The target is an acyl carrier protein from Roseateles sp. DAIF2, or possibly one domain of it. Its binding site spans helices and neighbouring loops, where hydrophobic side chains lie among polar and charged ones.

Target sequence: MPMVDSFFSQRLCAFIAEAFLGDGSRVQRDTRLLELNILDSAALFDVVDFVRQEFGVQIPIGDIHPQHFASVAQLEALVMRLNPLEKIA

The binder is a 124-residue nanobody, which starts as: QVQLQESGGGLEQAGDSLRLSCAASGLTPSTIALGWFRQAPGKEREFVAYITLRTGSTYYTNSVKGRFTISRDNAKNTVYLQMNSLKPEDTAVYYCARLVNVLRMDSAEGYDYWGQGTQVTVSS

Here is the predicted structure of the unmutated complex.
């Protein structure tokens, strides 16, 4: 399958860019958020709250670990794991 | 078993308002969102709006933003689509559906358990 940004990834990239980078900055699915200091420990909870508020997904406290927030792609993978789809059908 | 029943469709004049209802039963507490879609004759089903059931967050396709409002009544397990300033291009069968793929909240592939649909016709 071609790599097409999901609705989730597009909205999350936009949020991170606006909340932590300011005017004109862009975040992509594979941007290294922790290595580039775009997110720090406190920002992880802002991202968790955004995901809960905007998508209705509560990330359990035990899954709030920096490696899941290293990129939007990593967070997308966590959310997909927490809410498995299509295998039920 | 999940069941979604749309109602409230009808014939309206351009500029008028109409409220659609989606009565839901059998939803689990883990259900994230319900969405409204519409299908005009000869067209593919298109996303209209969704609402997240726990947090009440809403999202709208651009062509209806500012005119349509999605809401939920928790006591009745019912989701509504208030359609104001109706246009002939809003003519379609409107469907309610349950989200199953949180990554695809704005497309039909992200939803299952579709209702039967309710016809909305807007004459000029």
């Amino acid at each position: 399958m071609p790599m097409v940004d999901s609705f989730f990834s597009q909205r999350l990239c936009a949020f991170i860019a606006e909340a932590f980078l300011g005017d004109g900055s862009r975040v992509q699915r594979d941007t290294r958020l922790l290595e580039l200091n775009i997110l720090d420990s406190a920002a992880l909870f802002d991202v968790v709250d955004f995901v809960r508020q905007e998508f209705g997904v509560q990330i359990p406290i035990g899954d709030i670990h920096p490696q899941h927030f290293a990129s939007v792609a990593q967070l997308e993978a966590l959310v997909m794991r927490l809410n498995p789809l299509e295998k039920i059908a | 078993q999940v069941q979604l029943q749309e109602s409230g469709g009808g014939l309206e004049q351009a500029g008028d308002s109409l409220r659609l209802s989606c009565a839901a039963s059998g939803l689990t507490p883990s259900t994230i969102a319900l969405g409204w879609f519409r299908q005009a004759p000869g067209k593919e089903r298109e996303f209209v709006a969704y609402i997240t059931l726990r947090t009440g967050s809403t999202y709208y396709t651009n062509s209806v933003k500012g005119r349509f409002t999605i809401s939920r009544d928790n006591a009745k397990n019912t989701v509504y689509l208030q359609m104001n300033s109706l246009k002939p291009e809003d003519t379609a069968v409107y469907y309610c559906a349950r989200l199953v793929n949180v990554l695809r909240m704005d497309s039909a592939e992200g939803y299952d358990y579709w209702g039967q649909g309710t016809q909305v016709t807007v004459s000029s």

Numbering runs sequentially along each chain, without an antibody scheme. The target's helices supply Phe7, Phe8, Arg11, Arg52 through Phe55, Glu76, Val79 and Met80, and its loops include Gly56, Val57, Leu85, Glu86 and Ile88. The nanobody engages the site mainly through its CDR2 and CDR3 loops. All structures and outcomes here are computed predictions, not assay results. Each step modifies the best design so far and is compared with it.

Step 1 makes T55N/D106W. In CDR2, Thr55 rests against target Gln53 and hydrogen-bonds to its backbone, while Asp106 in CDR3 lies against target Phe7. Predicted affinity is much lower, and the pair is dropped. The variant cannot be placed reliably on the target, and either substitution could be responsible.

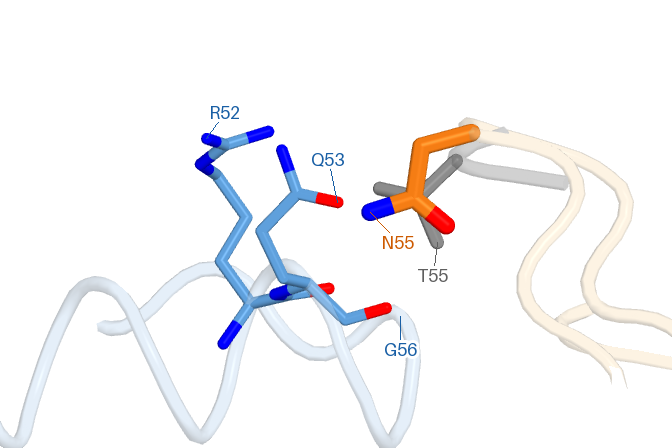
T55N overlaid on the earlier pose near target Arg52, Gln53 and Gly56, with the old side chain gray, the new one orange and target residues blue. Here and below, any dashes link polar atoms that lie close in one sampled model; a bond that most other predictions lack is treated as absent in the text.

Step 2 makes R54N/E109K. Arg54 in CDR2 hydrogen-bonds to target Gln58, whereas Glu109 in CDR3 has no persistent contact. The modelled interaction gets stronger, and both substitutions are kept. Asn54 sits against target Gly56 and bonds to its backbone, and binder Tyr50 gains a hydrogen bond to the backbone of target Glu54. These contacts may explain the gain, although the charge reversal at Lys109, still without a steady partner, could also contribute.

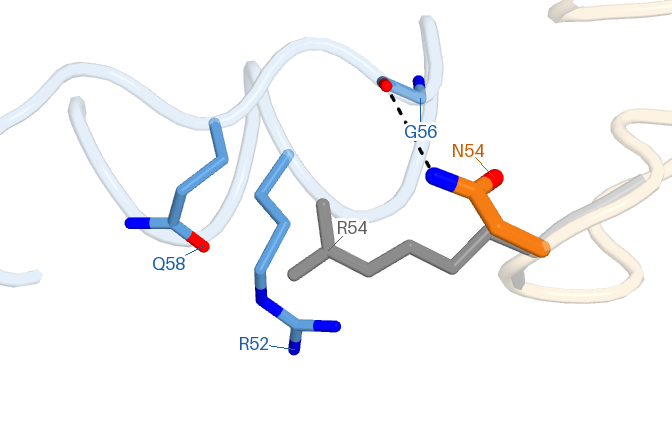
R54N with target Arg52, Gly56 and Gln58.

Step 3, D106F, changes only the aspartate beside target Phe7. Predicted affinity falls sharply, so Asp106 stays. No dependable pose emerges, which suggests that this position cannot simply take a ring to pair with its aromatic neighbour.

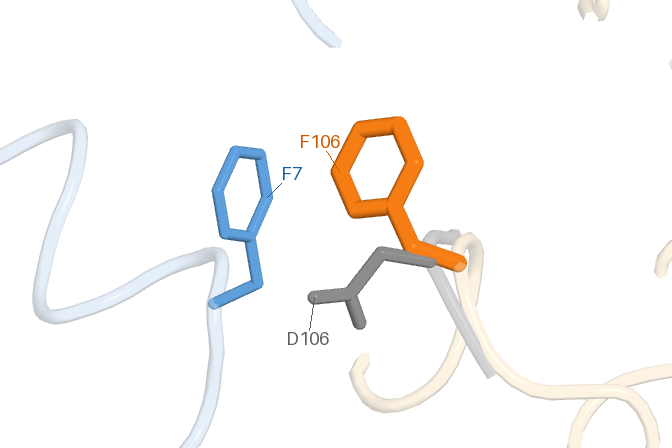
D106F with target Phe7.

Step 4, T52I, replaces a CDR2 threonine that contacts target Phe55. Predicted affinity is higher, and Ile52 is carried forward. It lies against both Glu54 and Phe55 of the target, and binder Ser57 gains a hydrogen bond to target Gln53, although the contacts gained in step 2 disappear. Isoleucine retains threonine's branching and adds nonpolar surface, which probably suits the phenylalanine.

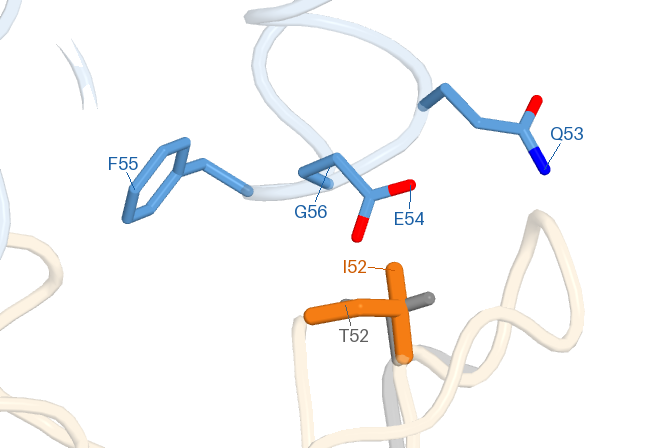
T52I with target Gln53, Glu54, Phe55 and Gly56.

Step 5, I52N/D106M, replaces that isoleucine along with the aspartate beside target Phe7. The modelled interaction gets much weaker, and neither change is kept. With no reliable pose, the cause is uncertain: a polar amide at 52, the loss of Asp106, or both.

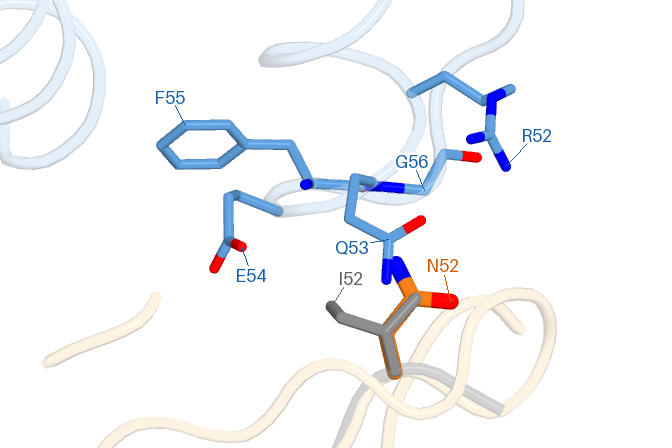
I52N overlaid on the earlier pose near target Arg52 through Gly56.

Step 6, I32W, alters a CDR1 residue that only grazes target Phe55, Gly56, Val57 and Asn83. The result is a far lower predicted affinity, and Ile32 remains. Tryptophan hydrogen-bonds to the backbone of target Phe55 and contacts target Gly56, Val57 and Pro84, but binder Asn101 leaves target Leu85. The bulky ring may win its contacts by displacing CDR3.

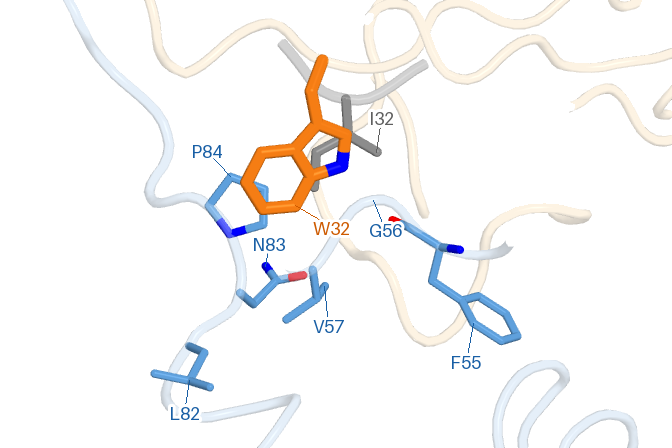
I32W with target Phe55, Gly56, Val57, Asn83 and Pro84.

Step 7 is L103F in CDR3. Leu103 nestles against target Phe8, Glu76 and Met80, and its backbone hydrogen-bonds to the backbones of target Phe7 and Phe8. The modelled interaction weakens, so leucine stays. Phenylalanine keeps the side-chain contacts and adds target Val79, but loses the backbone bonds, perhaps because it holds the main chain out of position.

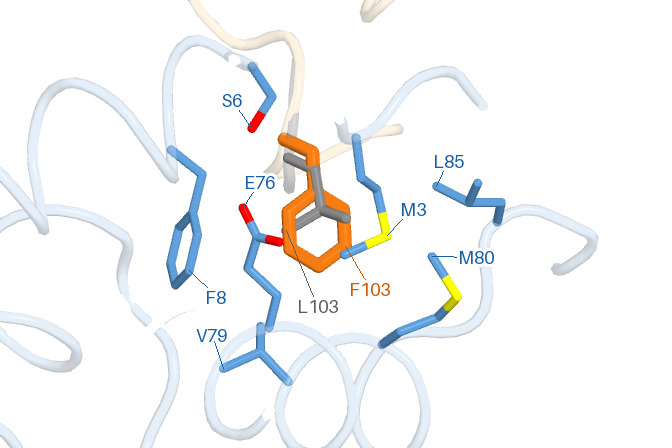
L103F with target Phe8, Glu76, Val79 and Met80.

Step 8 makes T55S/S57K in CDR2. Both original residues hydrogen-bond to target Gln53, and Ser57 also touches target Glu54. Predicted affinity is lower, and the pair is discarded. Lys57 contacts both target residues and forms a salt bridge with the glutamate, while Ser55 scarcely reaches the glutamine. The new charge pair apparently does not repay the lost hydrogen bonds.

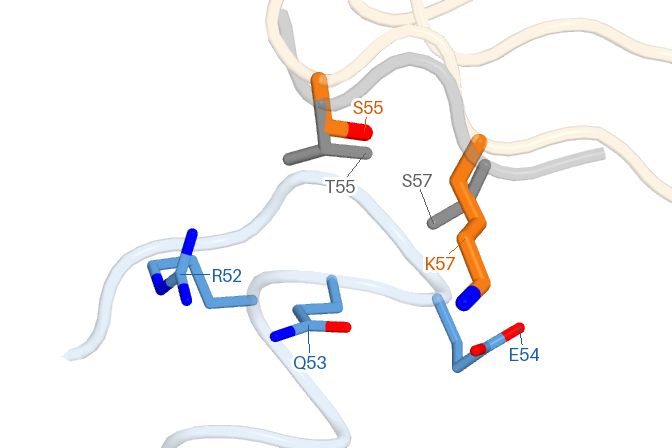
T55S/S57K with target Arg52, Gln53 and Glu54.

Step 9, V102T, changes a CDR3 valine in light contact with target Phe8, Phe55, Val57, Val79 and Asn83. This weakens the modelled interaction, and valine is retained. Threonine brushes the same residues, while binder Asn101 loses contact with target Leu85. A hydroxyl is probably unwelcome in these largely nonpolar surroundings.

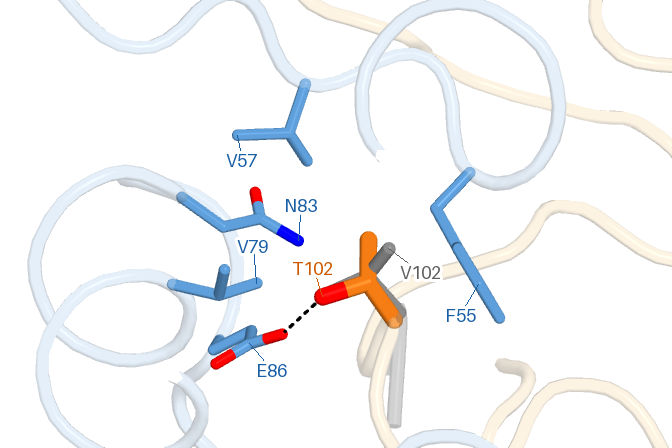
V102T with target Phe55, Val57, Val79 and Asn83.

Step 10 makes Y59A/L103M. Tyr59 in CDR2 lies against target Phe7 and Arg11, and Leu103 has the packing and backbone bonds described in step 7. Predicted affinity drops, and both changes are set aside. Ala59 has no lasting contact, and Met103, like phenylalanine, adds target Val79 but loses the backbone bonds. Either loss could account for the result.

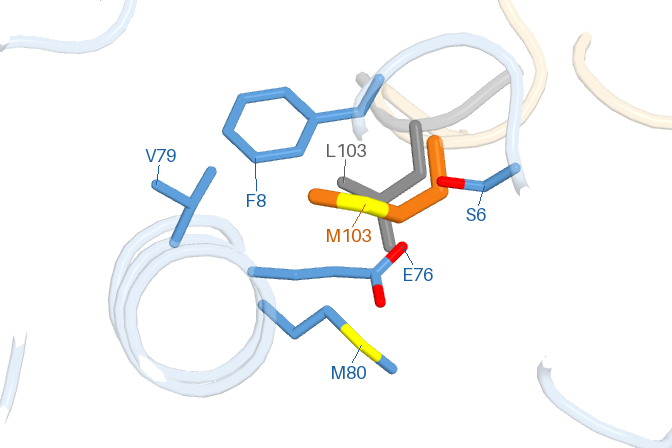
L103M with target Phe8, Glu76, Val79 and Met80.

Step 11, D112A, replaces a CDR3 aspartate that rests on target Ile88. The modelled interaction strengthens, and Ala112 joins the best design so far. Alanine hardly reaches that isoleucine, so added contact is not the explanation. Removing a charge from beside a hydrophobic side chain may lower the cost of shedding water.

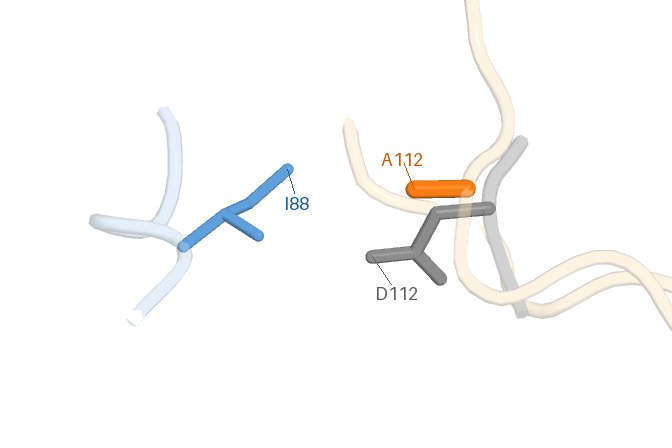
D112A with target Ile88.

Step 12 is Y50D in CDR2, where tyrosine leans on target Phe7 and hydrogen-bonds to target Arg11. Predicted affinity is much lower, so Tyr50 stays. Asp50 makes no steady contact, although binder Val102 now settles against target Phe55. Aspartate seems too short to pair with the arginine, and it offers no ring for packing.

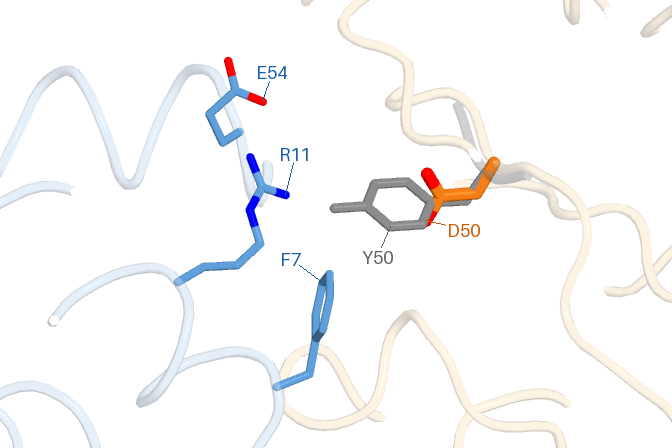
Y50D with target Phe7, Arg11 and Glu54.

Step 13, S57R, replaces the serine that hydrogen-bonds to the backbone and side chain of target Gln53. Predicted affinity is essentially unchanged, and serine is retained. Arg57 instead lies against target Glu54 and forms a salt bridge with it, in what looks like an even trade.

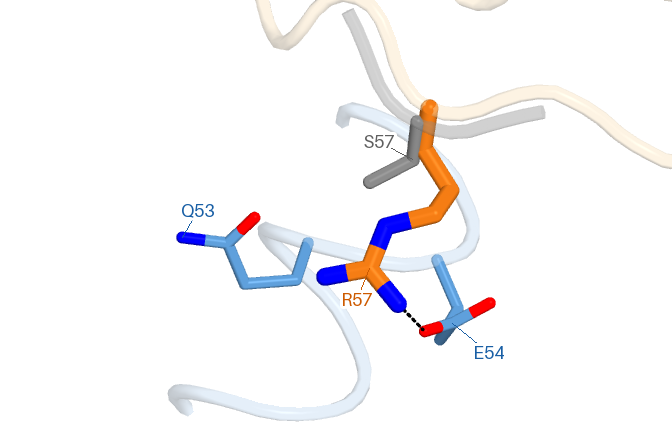
S57R with target Gln53 and Glu54.

Step 14, R104P, alters a CDR3 arginine that just brushes target Phe7. The modelled interaction becomes far weaker, and proline is rejected. The variant has no trustworthy pose. Proline restricts the backbone and lacks an amide hydrogen, so it may distort the loop next to binder Leu103.

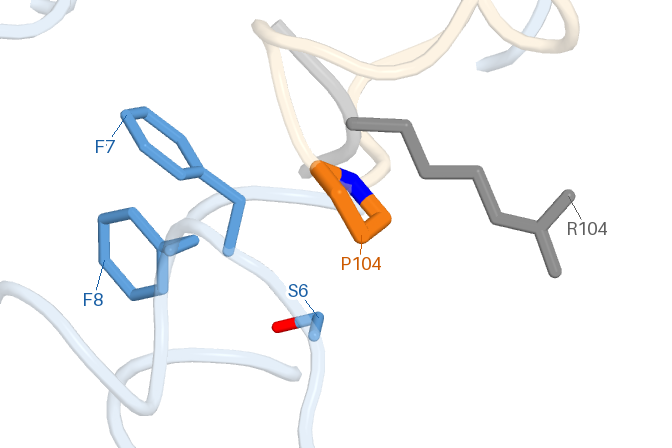
R104P overlaid on the earlier pose near target Ser6, Phe7 and Phe8.

Step 15, V102M, returns to the valine that loosely faces target Phe8, Phe55, Val57, Val79 and Asn83. Predicted affinity declines, so Val102 remains. Methionine presses against all of these except Phe8, and binder Val100 gains contact with target Ile88, but binder Leu103 loses its backbone bond to target Phe8. Filling the space may push the neighbouring backbone out of line.

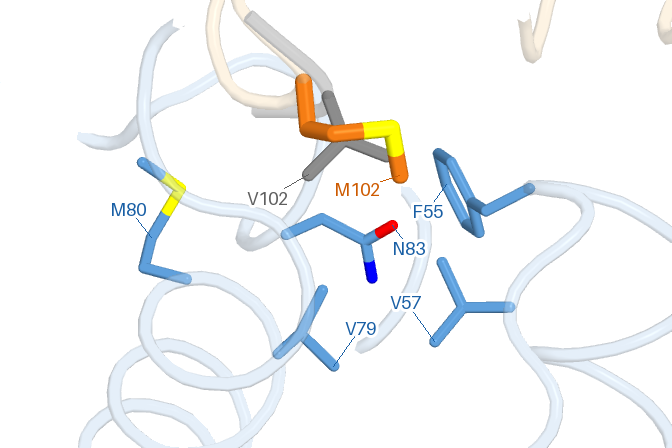
V102M with target Phe55, Val57, Val79 and Asn83.

Step 16, T55D, changes the threonine that touches target Gln53 and bonds to its backbone. The modelled interaction gets weaker, and threonine stays. Asp55 forms a salt bridge with target Arg52, binder Tyr50 bonds to the backbone of target Glu54, and binder Ile52 reaches target Gly56. However, binder positions 55 and 57 each lose a hydrogen bond to target Gln53, which seems to matter more.

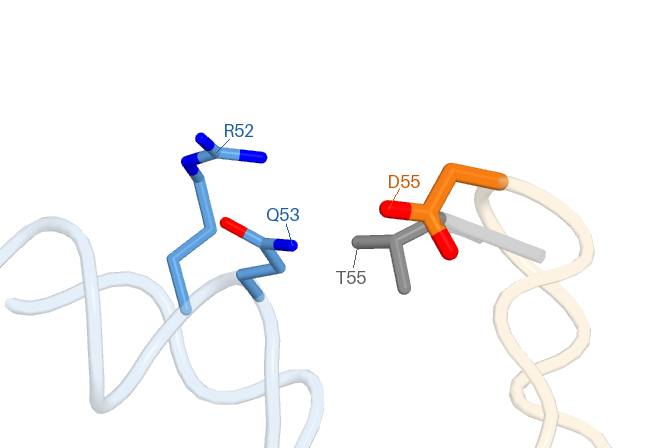
T55D with target Arg52 and Gln53.

Step 17, Y113F, removes the hydroxyl from a CDR3 tyrosine that hydrogen-bonds to target Glu86 and contacts target Ile88. Predicted affinity holds about level, and the substitution is not adopted. Phe113 only skims the glutamate, suggesting that the tyrosine's contacts add little overall.

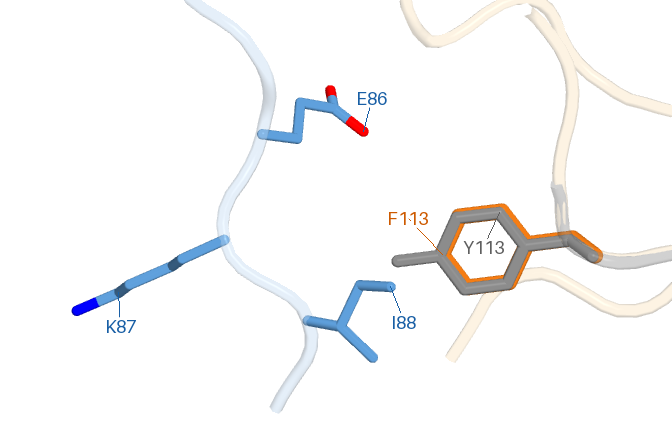
Y113F with target Glu86, Lys87 and Ile88.

Step 18 makes Y50W/D106E. Both original residues contact target Phe7, and Tyr50 also bonds to target Arg11. Predicted affinity falls steeply, and the pair is dropped. No reliable pose is found. Two larger side chains may crowd this region, but their effects cannot be separated.

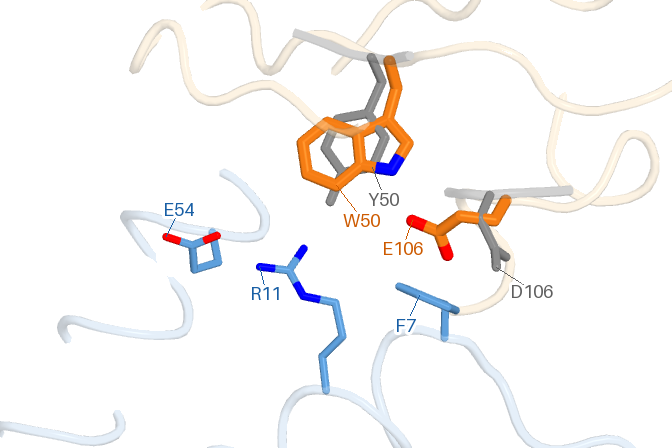
Y50W/D106E with target Phe7, Arg11 and Glu54.

The best design overall carries T52I/R54N/E109K/D112A. Its predicted affinity is much higher than that of the starting nanobody, and its confidently modelled interface includes a salt bridge from binder Arg98 to target Glu86.

Final sequence: QVQLQESGGGLEQAGDSLRLSCAASGLTPSTIALGWFRQAPGKEREFVAYIILNTGSTYYTNSVKGRFTISRDNAKNTVYLQMNSLKPEDTAVYYCARLVNVLRMDSAKGYAYWGQGTQVTVSS

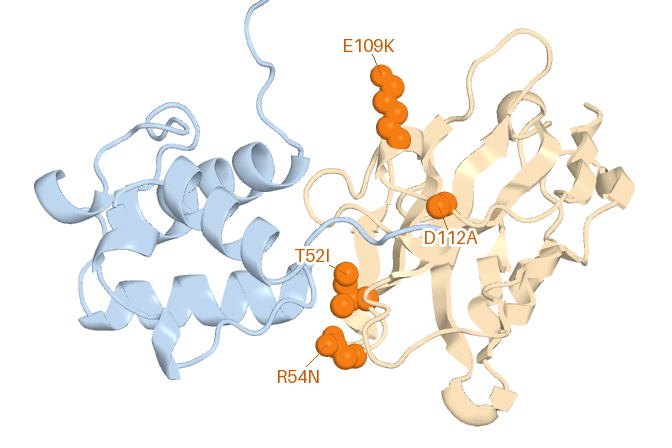
The final complex, with the target pale blue, the binder pale orange and side chains that differ from the start as orange spheres.

The predictions favor a binder that surrounds target Phe7 with its own Tyr50, Tyr59, Met105 and Asp106, with both tyrosines also engaging target Arg11. In CDR3, they favor a small nonpolar valine at 102 and a leucine at 103 whose backbone pairs with target Phe7 and Phe8. In CDR2, they favor hydrophobic Ile52 against target Phe55 and small hydroxyl side chains at 55 and 57 bonded to target Gln53, though arginine serves about equally at 57. Alanine is preferred to aspartate at binder position 112, while Asn54 and Lys109 are supported only as a pair.

The binder changes to avoid, according to the same predictions, are extra bulk at 32, 102 or 103, a polar group at 102, aspartate at 50 or 55, and proline at 104. Every variant that replaces Asp106 also fares much worse, although only D106F tests that position alone. On this target, new side-chain contacts and salt bridges tend not to raise predicted affinity when they cost the hydrogen bonds to target Phe7, Phe8 or Gln53.